A nanobody against a SnoaL-like domain

How does a small protein grip a surface where greasy side chains lie among long, charged ones? The target here, a SnoaL-like domain-containing protein from Pseudomonadota, offers a site made of a helix, several strands and arginine-bearing loops. A binder must cover the nonpolar parts while compensating the polar groups it takes away from water.

Target sequence: MSNGKSLRSCEDACARLIADFAYFVDSRQYDSLVDLLAEDCSFERRGAVLSGRSAILDFMRARPEHVVTRHVCTNIRIDQTGPGTARGGCTLLMFHGALDQHGQPTSGQPSVTVADYQDTFVATVDGWRFASRVATIIF

Starting nanobody: QVQLQESGGGLVQAGGSLRLSCAASGSISSFDGVGWYRQAPGKQRELVAVIFDRPTVYADSVKGRFTISRDNAKNTVYLQMDSLRPEDTAVYYCNAFPFKDPRADYWGQGTQVTVSS

Co-folded model of the target and the binder:
């Protein structure tokens, strides 16, 4: 490890990546979000792949400012598959709604989307990073 | 319901240009993201270019060579492809979706682009 940084166990580090991804998306902290991704990371949804940090970041920025989300990841599983590789998965409950011009929720209940994430991770000199994420909408 | 129809594909020499069009049966301004994806033989479908209200997103492999645009009055999205390479050979699909409904995802049937070396 080039900078002498201590490393979490694979399971702890990758589970934190899952949580941090959700948190940074919901809080629109896109500089922090991109740091979770390997340089050639891919994100697949709806049968199509976005490749590379730049494309993923720009796509995430496209969400309108009035759309509010909470990505709740649960049932997390992490399995190390090699000396610098791992896979993981979780169940996503994604709540989404909108705010009015005063920052208050519009009428009605937030919508809920349920999806599965299937993730892979790689170890880098600066720690574990996402290598891929596949999102599959369940209902 | 919205139907998407691609056109403009074909065979072109490397270094050449093509312009793809995607006509929608409804208003494309009602969608949050509209754009183009492609699928080469034996590969997964990948993003090429998508227009949102704020960022236009391009795959790194096409930046500087491809330009996406839209004409809301004609309900049409265009992909200008310049400096084409053999690796751009794929079926190109038009796509439209709203952020508010993750299941509402509309695809065209695709148009073939073949770039000979």
């Amino acid at each position: 490890m080039s900078n002498g940084k201590s490393l979490r166990s694979c399971e702890d580090a990758c589970a934190r990546l899952i949580a941090d991804f959700a948190y940074f998306v919901d809080s629109r902290q896109y500089d922090s979000l991109v740091d979770l991704l390997a340089e050639d990371c891919s994100f697949e949804r709806r049968g199509a792949v976005l490749s590379g940090r730049s494309a993923i970041l720009d796509f995430m920025r496209a969400r309108p400012e009035h759309v509010v989300t909470r990505h709740v990841c649960t049932n997390i599983r992490i399995d190390q598959t090699g000396p610098g590789t791992a896979r993981g998965g979780c169940t996503l409950l994604m709540f989404h709604g909108a705010l009015d011009q005063h920052g208050q929720p519009t009428s009605g209940q937030p919508s809920v989307t349920v999806a599965d994430y299937q993730d892979t991770f790689v170890a880098t000199v600066d720690g574990w990073r996402f290598a891929s994420r596949v999102a599959t909408i369940i209902f | 319901q919205v139907q998407l129809q691609e056109s403009g594909g074909g065979l072109v020499q490397a270094g050449g240009s093509l312009r793809l069009s995607c006509a929608a049966s409804g208003s494309i301004s009602s969608f949050d993201g509209v754009g183009w994806y492609r699928q080469a033989p034996g590969k997964q479908r990948e993003l090429v270019a998508v227009i949102f209200d704020r960022p236009t997103v391009y795959a790194d492999s096409v930046k500087g060579r491809f330009t996406i645009s839209r004409d809301n009055a004609k309900n049409t999205v265009y992909l200008q492809m310049d400096s084409l390479r053999p690796e751009d050979t794929a079926v190109y699909y038009c796509n439209a979706f709203p952020f508010k409904d993750p299941r509402a995802d509309y695809w065209g049937q695709g148009t073939q682009v073949t770039v000979s070396s």

Residues are numbered sequentially along each chain, without an antibody numbering scheme. All structures and binding outcomes here come from computation, not experiment. Each candidate is made from, and compared with, the best design so far, called the reference.

The first candidate carries R103M. In the binder's CDR3 loop, Arg103 rests against the target's Ile137 and Phe139. The mutation is predicted to diminish binding. Methionine keeps the contact with Ile137 but not Phe139, which suggests that arginine's reach is useful here.

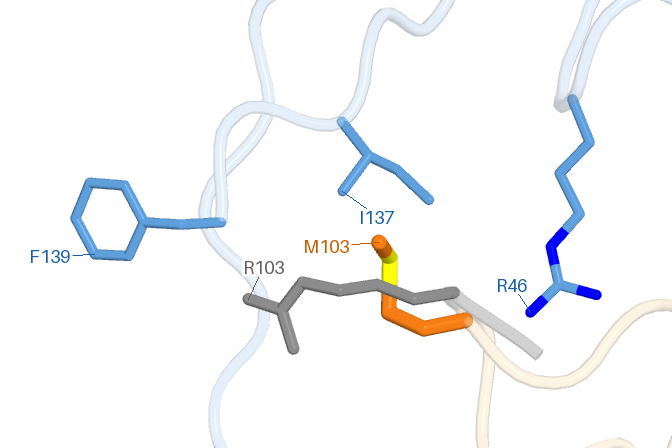
R103M near the target's Arg46, Ile137 and Phe139, with the old side chain gray, the new one orange and target residues blue. Dashes in these pictures mark polar contacts in a single prediction; the description keeps to bonds found in a majority of the models.

R103V puts a short, branched side chain in place of the same arginine. This too is predicted to diminish binding. Valine touches only the target's Ile137, while the binder's Lys63 loses its hydrogen bond to target Ser54 and its Pro102 leaves target Thr113. Nonpolar character alone does not seem to replace arginine.

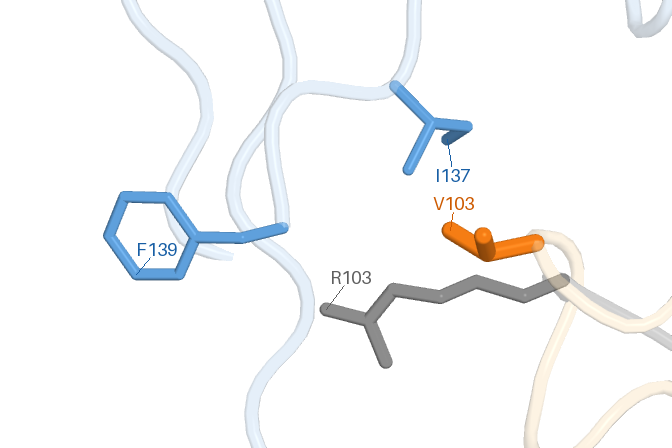
R103V beside the target's Ile137 and Phe139.

P55F/D105Q alters Pro55 in CDR2, which touches the target's Ala62, and Asp105 in CDR3, which forms a salt bridge with the target's Arg46. The pair is predicted to diminish binding sharply. No reliable bound arrangement emerges, so contacts cannot explain the result or assign it to either mutation.

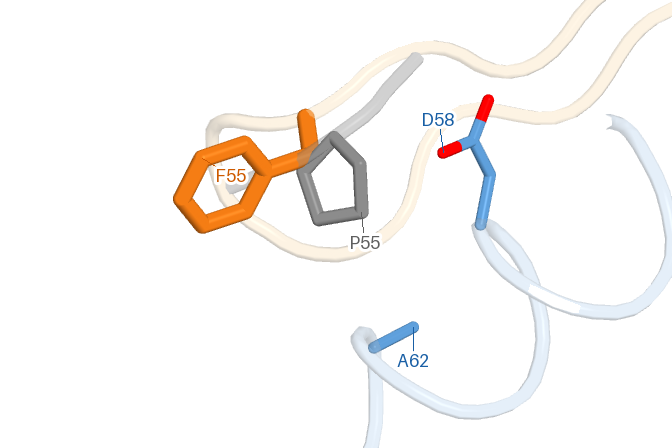
P55F, with the variant laid onto the reference pose, near the target's Asp58 and Ala62.

P98L changes a CDR3 proline that has no steady contact with the target. It is predicted to boost binding, and this candidate becomes the reference. The backbones of the binder's Leu98 and Phe99 now hydrogen-bond to target Arg46, Phe99 reaches target Phe59, and the binder's Lys100 meets target His96. These gains come despite the loss of the Asp105 salt bridge and of the contact between binder Trp107 and target Ala48. Proline restricts the backbone and lacks an amide hydrogen, so leucine probably lets the loop settle into a better shape.

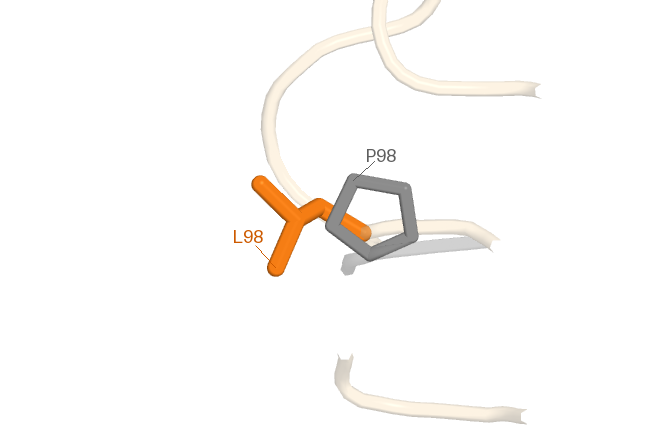
P98L, with no target residue close enough to be drawn.

P55R replaces the CDR2 proline lying against target Ala62. Predicted binding is essentially unchanged, and the reference stands. The arginine touches the target's Arg61 and Ala62 and hydrogen-bonds to the Arg61 backbone. Elsewhere, binder Lys63 pairs with target Asp58, but binder Phe99 leaves Ala62. Gains and losses may simply cancel.

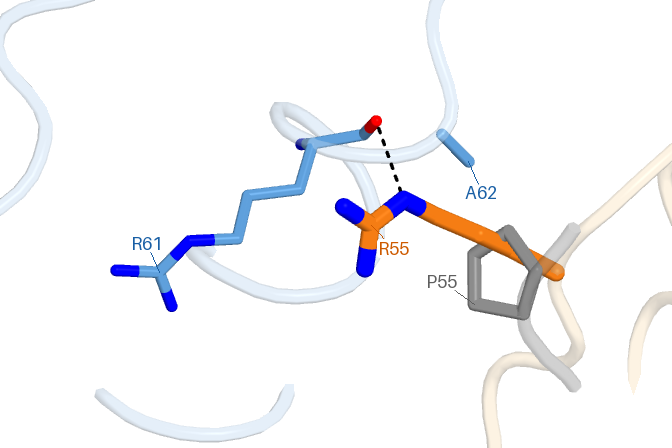
P55R beside the target's Arg61 and Ala62.

F99Q/D105Q changes two CDR3 residues. Phe99 covers the target's Phe59, Ala62, Arg63 and Pro64, whereas Asp105 now only grazes target Arg46. Together the mutations are predicted to diminish binding. Gln99 keeps the backbone hydrogen bond to Arg46 but none of the ring's packing, and Gln105 bonds to the Arg46 backbone. Uncovering the nonpolar patch is a plausible cost, though neither mutation is tested alone.

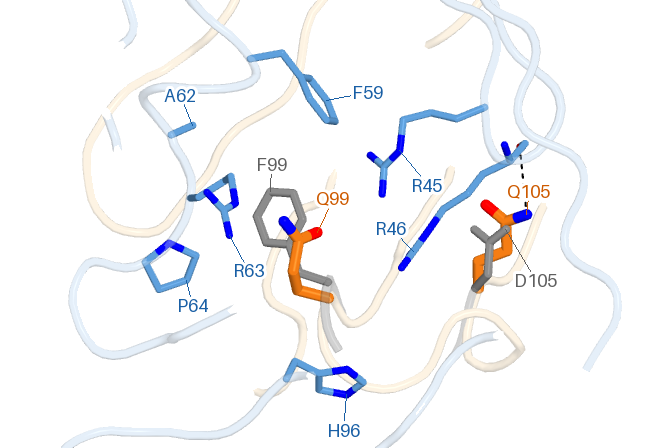
F99Q/D105Q with target residues including Arg46, Phe59, Ala62 and Pro64.

In F97Q, the residue replaced is a CDR3 phenylalanine that leans on the target's Phe59. The change is predicted to diminish binding. Glutamine hydrogen-bonds to the target's Arg45 and Arg46 instead, and the binder's Leu47 also loses touch with Phe59. Exposed hydrogen bonds compete with water, so they probably repay little of the lost hydrophobic contact.

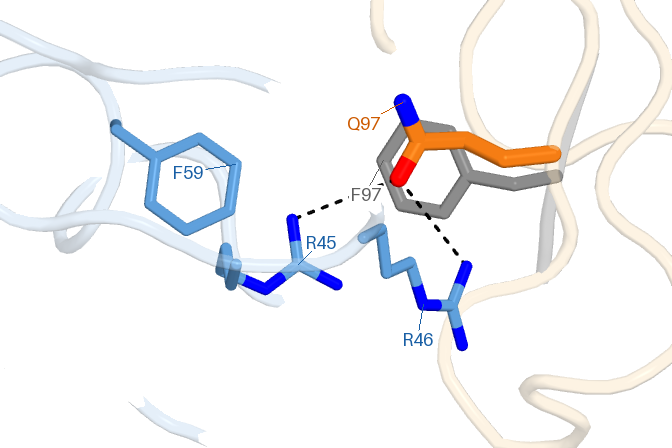
F97Q among the target's Arg45, Arg46 and Phe59.

L98D puts a negative charge at the CDR3 position whose backbone bonds to target Arg46. Aspartate here is predicted to diminish binding. It hardly meets Arg46, and the backbone hydrogen bonds from binder positions 98 and 99 both disappear. Removing proline is apparently not enough: a larger, less polar side chain may help hold the loop in shape.

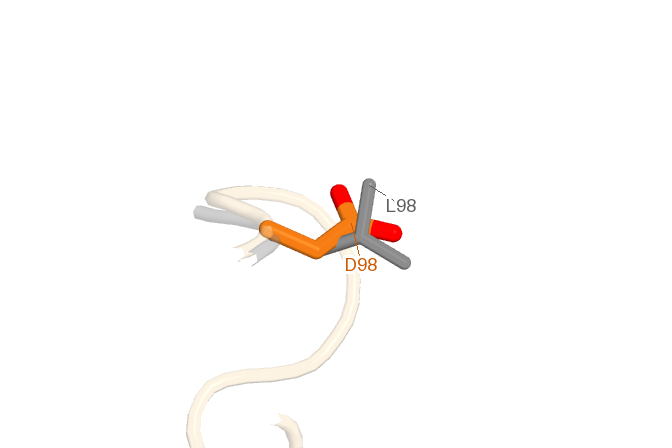
L98D, with no target residue near enough to appear.

F52Q/P102A changes Phe52 in CDR2, which sits against the target's Phe59 and Ala62, and Pro102 in CDR3, which touches target Ile137. This combination is predicted to diminish binding greatly. Both new residues keep those partners, and Gln52 adds a hydrogen bond to the Phe59 backbone. However, binder Phe99 loses its bond to target Arg46, and binder Arg54 loses a salt bridge with target Glu65. Either the missing aromatic ring or a looser CDR3 could be responsible.

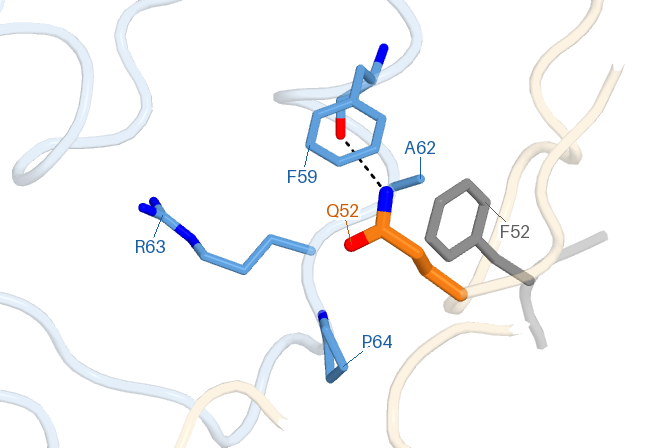
F52Q near the target's Phe59, Ala62, Arg63 and Pro64.

D32S/V57T involves Asp32 in CDR1, which brushes target Pro64, and Val57 in CDR2, which rests on target Asp58. These modest substitutions are predicted to diminish binding substantially. Ser32 has no steady contact, while Thr57 stays on Asp58. The binder's Leu47, Arg54 and Phe99 lose their links to the target's Phe59, Glu65 and Arg46, respectively. Local contacts do little to explain so large an effect.

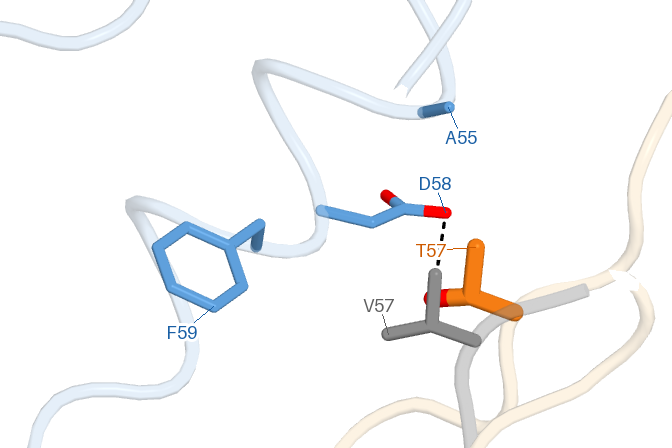
V57T beside the target's Ala55, Asp58 and Phe59.

D32A/R54E replaces the same lightly engaged aspartate and reverses the charge of Arg54, the CDR2 partner of target Glu65. The candidate is predicted to diminish binding severely. Neither new residue holds a steady contact, and binder Phe99 slips off the target's Phe59 and Ala62, although salt bridges form elsewhere. Repulsion from Glu65 is a reasonable suspect, but the CDR1 mutation may contribute.

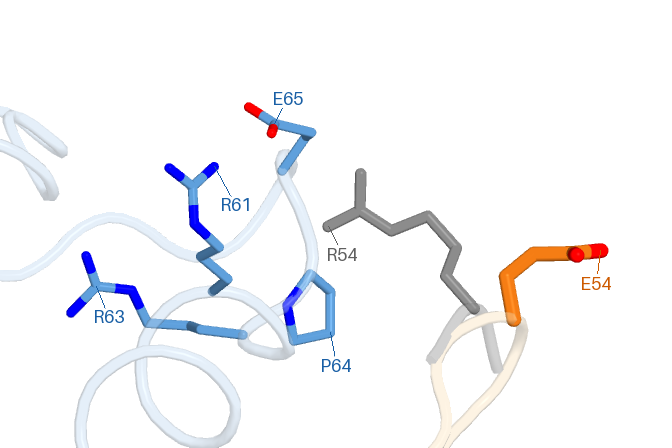
R54E with the target's Arg61, Arg63, Pro64 and Glu65.

K100Y exchanges the CDR3 lysine lying against target His96 for an aromatic residue. It is predicted to diminish binding by a wide margin. Yet tyrosine makes extensive contacts, packing against the target's Pro64, Val67, Thr69, Met94 and His96 and hydrogen-bonding to Arg63 and His96. Meanwhile, the binder's Leu98 and Phe99 both lose their backbone bonds to target Arg46. Accommodating the ring probably pulls the loop off a more valuable anchor.

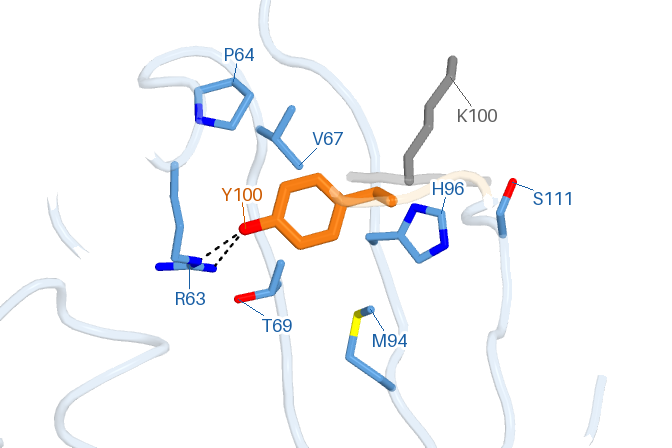
K100Y among target residues including Arg63, Val67, Met94 and His96.

F99Q/D105E replaces the CDR3 ring covering the target's Phe59, Ala62, Arg63 and Pro64, and lengthens the acid that grazes target Arg46. The two are predicted to diminish binding markedly. Glu105 forms a salt bridge with Arg46, but Gln99 is left with only glancing contacts, and binder Phe97 leaves Phe59. An ion pair seems a poor exchange for this aromatic packing.

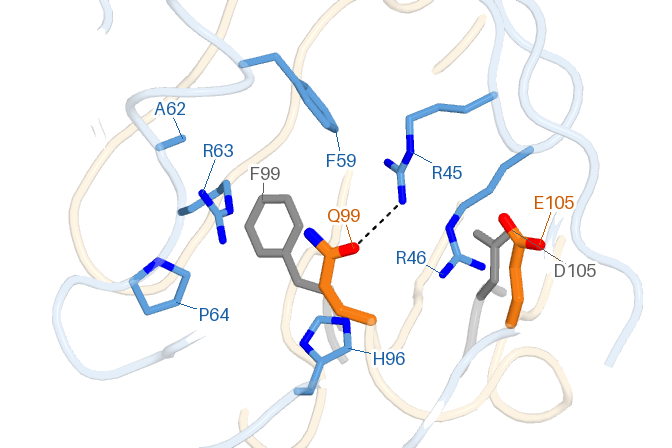
F99Q/D105E near target residues including Arg46, Phe59, Arg63 and His96.

L98Y/K100T changes the CDR3 leucine whose backbone bonds to target Arg46 and the lysine touching target His96. This pairing is predicted to diminish binding. Tyr98 preserves the bond, while Thr100 touches the target's Met94 and His96 and makes a backbone hydrogen bond to the latter. The contacts offer no clear explanation.

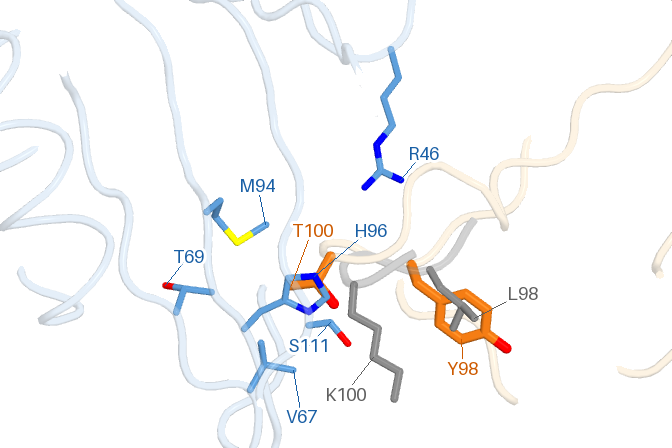
L98Y/K100T with target residues including Arg46, Met94 and His96.

P55R/K100A alters the CDR2 proline on target Ala62 together with the CDR3 lysine on target His96. It is predicted to boost binding, so both mutations pass into a new reference. Arg55 forms a salt bridge with target Asp58 and touches Arg61 and Ala62, despite the like charge of Arg61. Ala100 stays against His96 and adds a backbone hydrogen bond, while binder Arg54 gives up its bridge to target Glu65. Since P55R alone makes little difference, the gain probably depends on K100A, by itself or in combination. A small side chain may let the backbone approach without disturbing the loop.

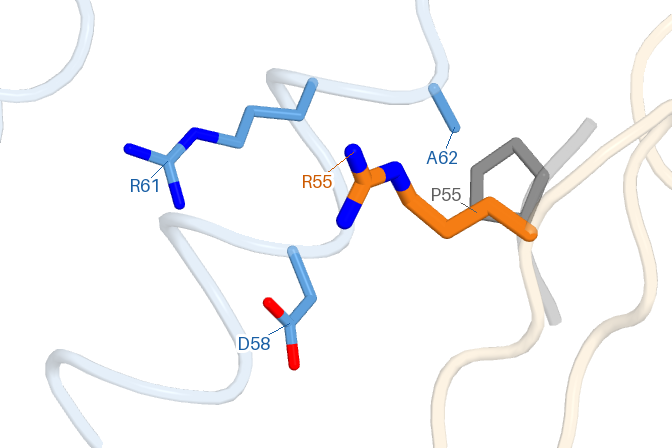
P55R beside the target's Asp58, Arg61 and Ala62.

D32I/R55Q replaces the CDR1 aspartate, now resting on target Pro64, and the CDR2 arginine paired with target Asp58. These mutations are predicted to diminish binding strongly. The nanobody adopts a different pose, with Ile32 on the target's Phe59 and Ala62 and Gln55 at the target's Ala55. A new hydrophobic residue may favor another docking arrangement, but the two effects cannot be separated.

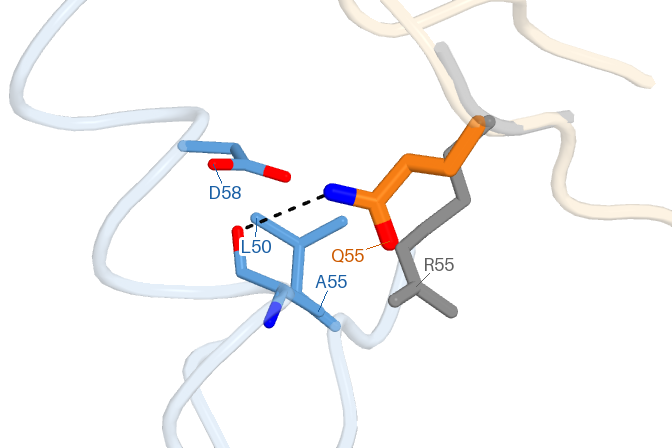
R55Q, with the old binder laid onto the new pose, near the target's Leu50, Ala55 and Asp58.

F99W/A104Q enlarges the CDR3 ring on the target's Phe59, Ala62, Arg63 and Pro64 and replaces an alanine that only skims target Arg46. The candidate is predicted to boost binding and becomes the reference. Trp99 keeps the old contacts, reaches target Met60 and makes backbone hydrogen bonds to the target's Arg45 and Arg46. The binder's Lys63 and Asp105 form salt bridges with the target's Asp58 and Arg46, respectively, while Gln104 remains peripheral. Fuller coverage of the nonpolar patch is a plausible reason, though neither mutation is isolated.

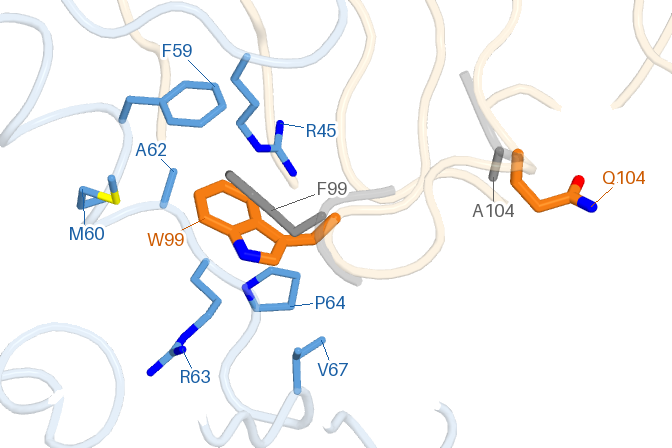
F99W/A104Q with target residues including Arg45, Phe59, Met60 and Pro64.

The best design overall therefore carries P55R/P98L/F99W/K100A/A104Q. Its interface is modelled with confidence, and it is predicted to bind far better than the starting nanobody.

Final nanobody: QVQLQESGGGLVQAGGSLRLSCAASGSISSFDGVGWYRQAPGKQRELVAVIFDRRTVYADSVKGRFTISRDNAKNTVYLQMDSLRPEDTAVYYCNAFLWADPRQDYWGQGTQVTVSS

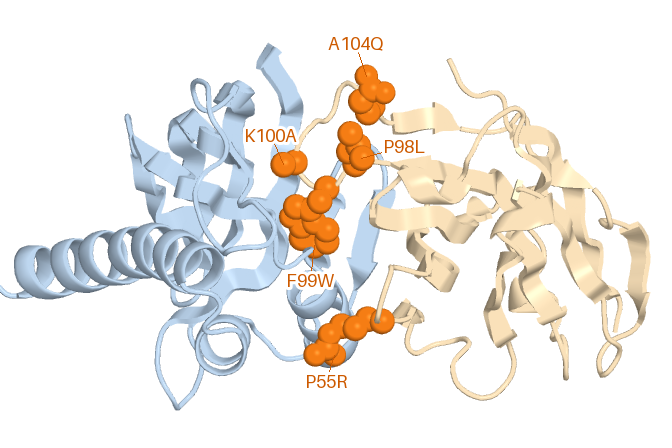
The final complex, with the target pale blue, the binder pale orange and side chains that differ from the start as orange spheres.

The predictions favor a binder that surrounds the target's Phe59 and its neighbors with nonpolar side chains: aromatic rings at binder positions 52, 97 and 99, supported by Leu47 and Val57. They also favor backbone hydrogen bonds, from the framework's Arg45 and Leu47 to target Val49, and from CDR3 positions 98 and 99 to target Arg46. Leucine suits binder position 98, alanine suits 100 beside target His96, and arginine does better than methionine or valine at 103.

The predictions argue against glutamine in place of the aromatic rings, proline or aspartate at binder position 98, and a bulky ring at 100. Every candidate that replaces the binder's Asp32 also fares badly, though always with a second mutation. Salt bridges appear in stronger and weaker candidates alike, and seem worth adding only when the hydrophobic core and backbone bonds stay intact.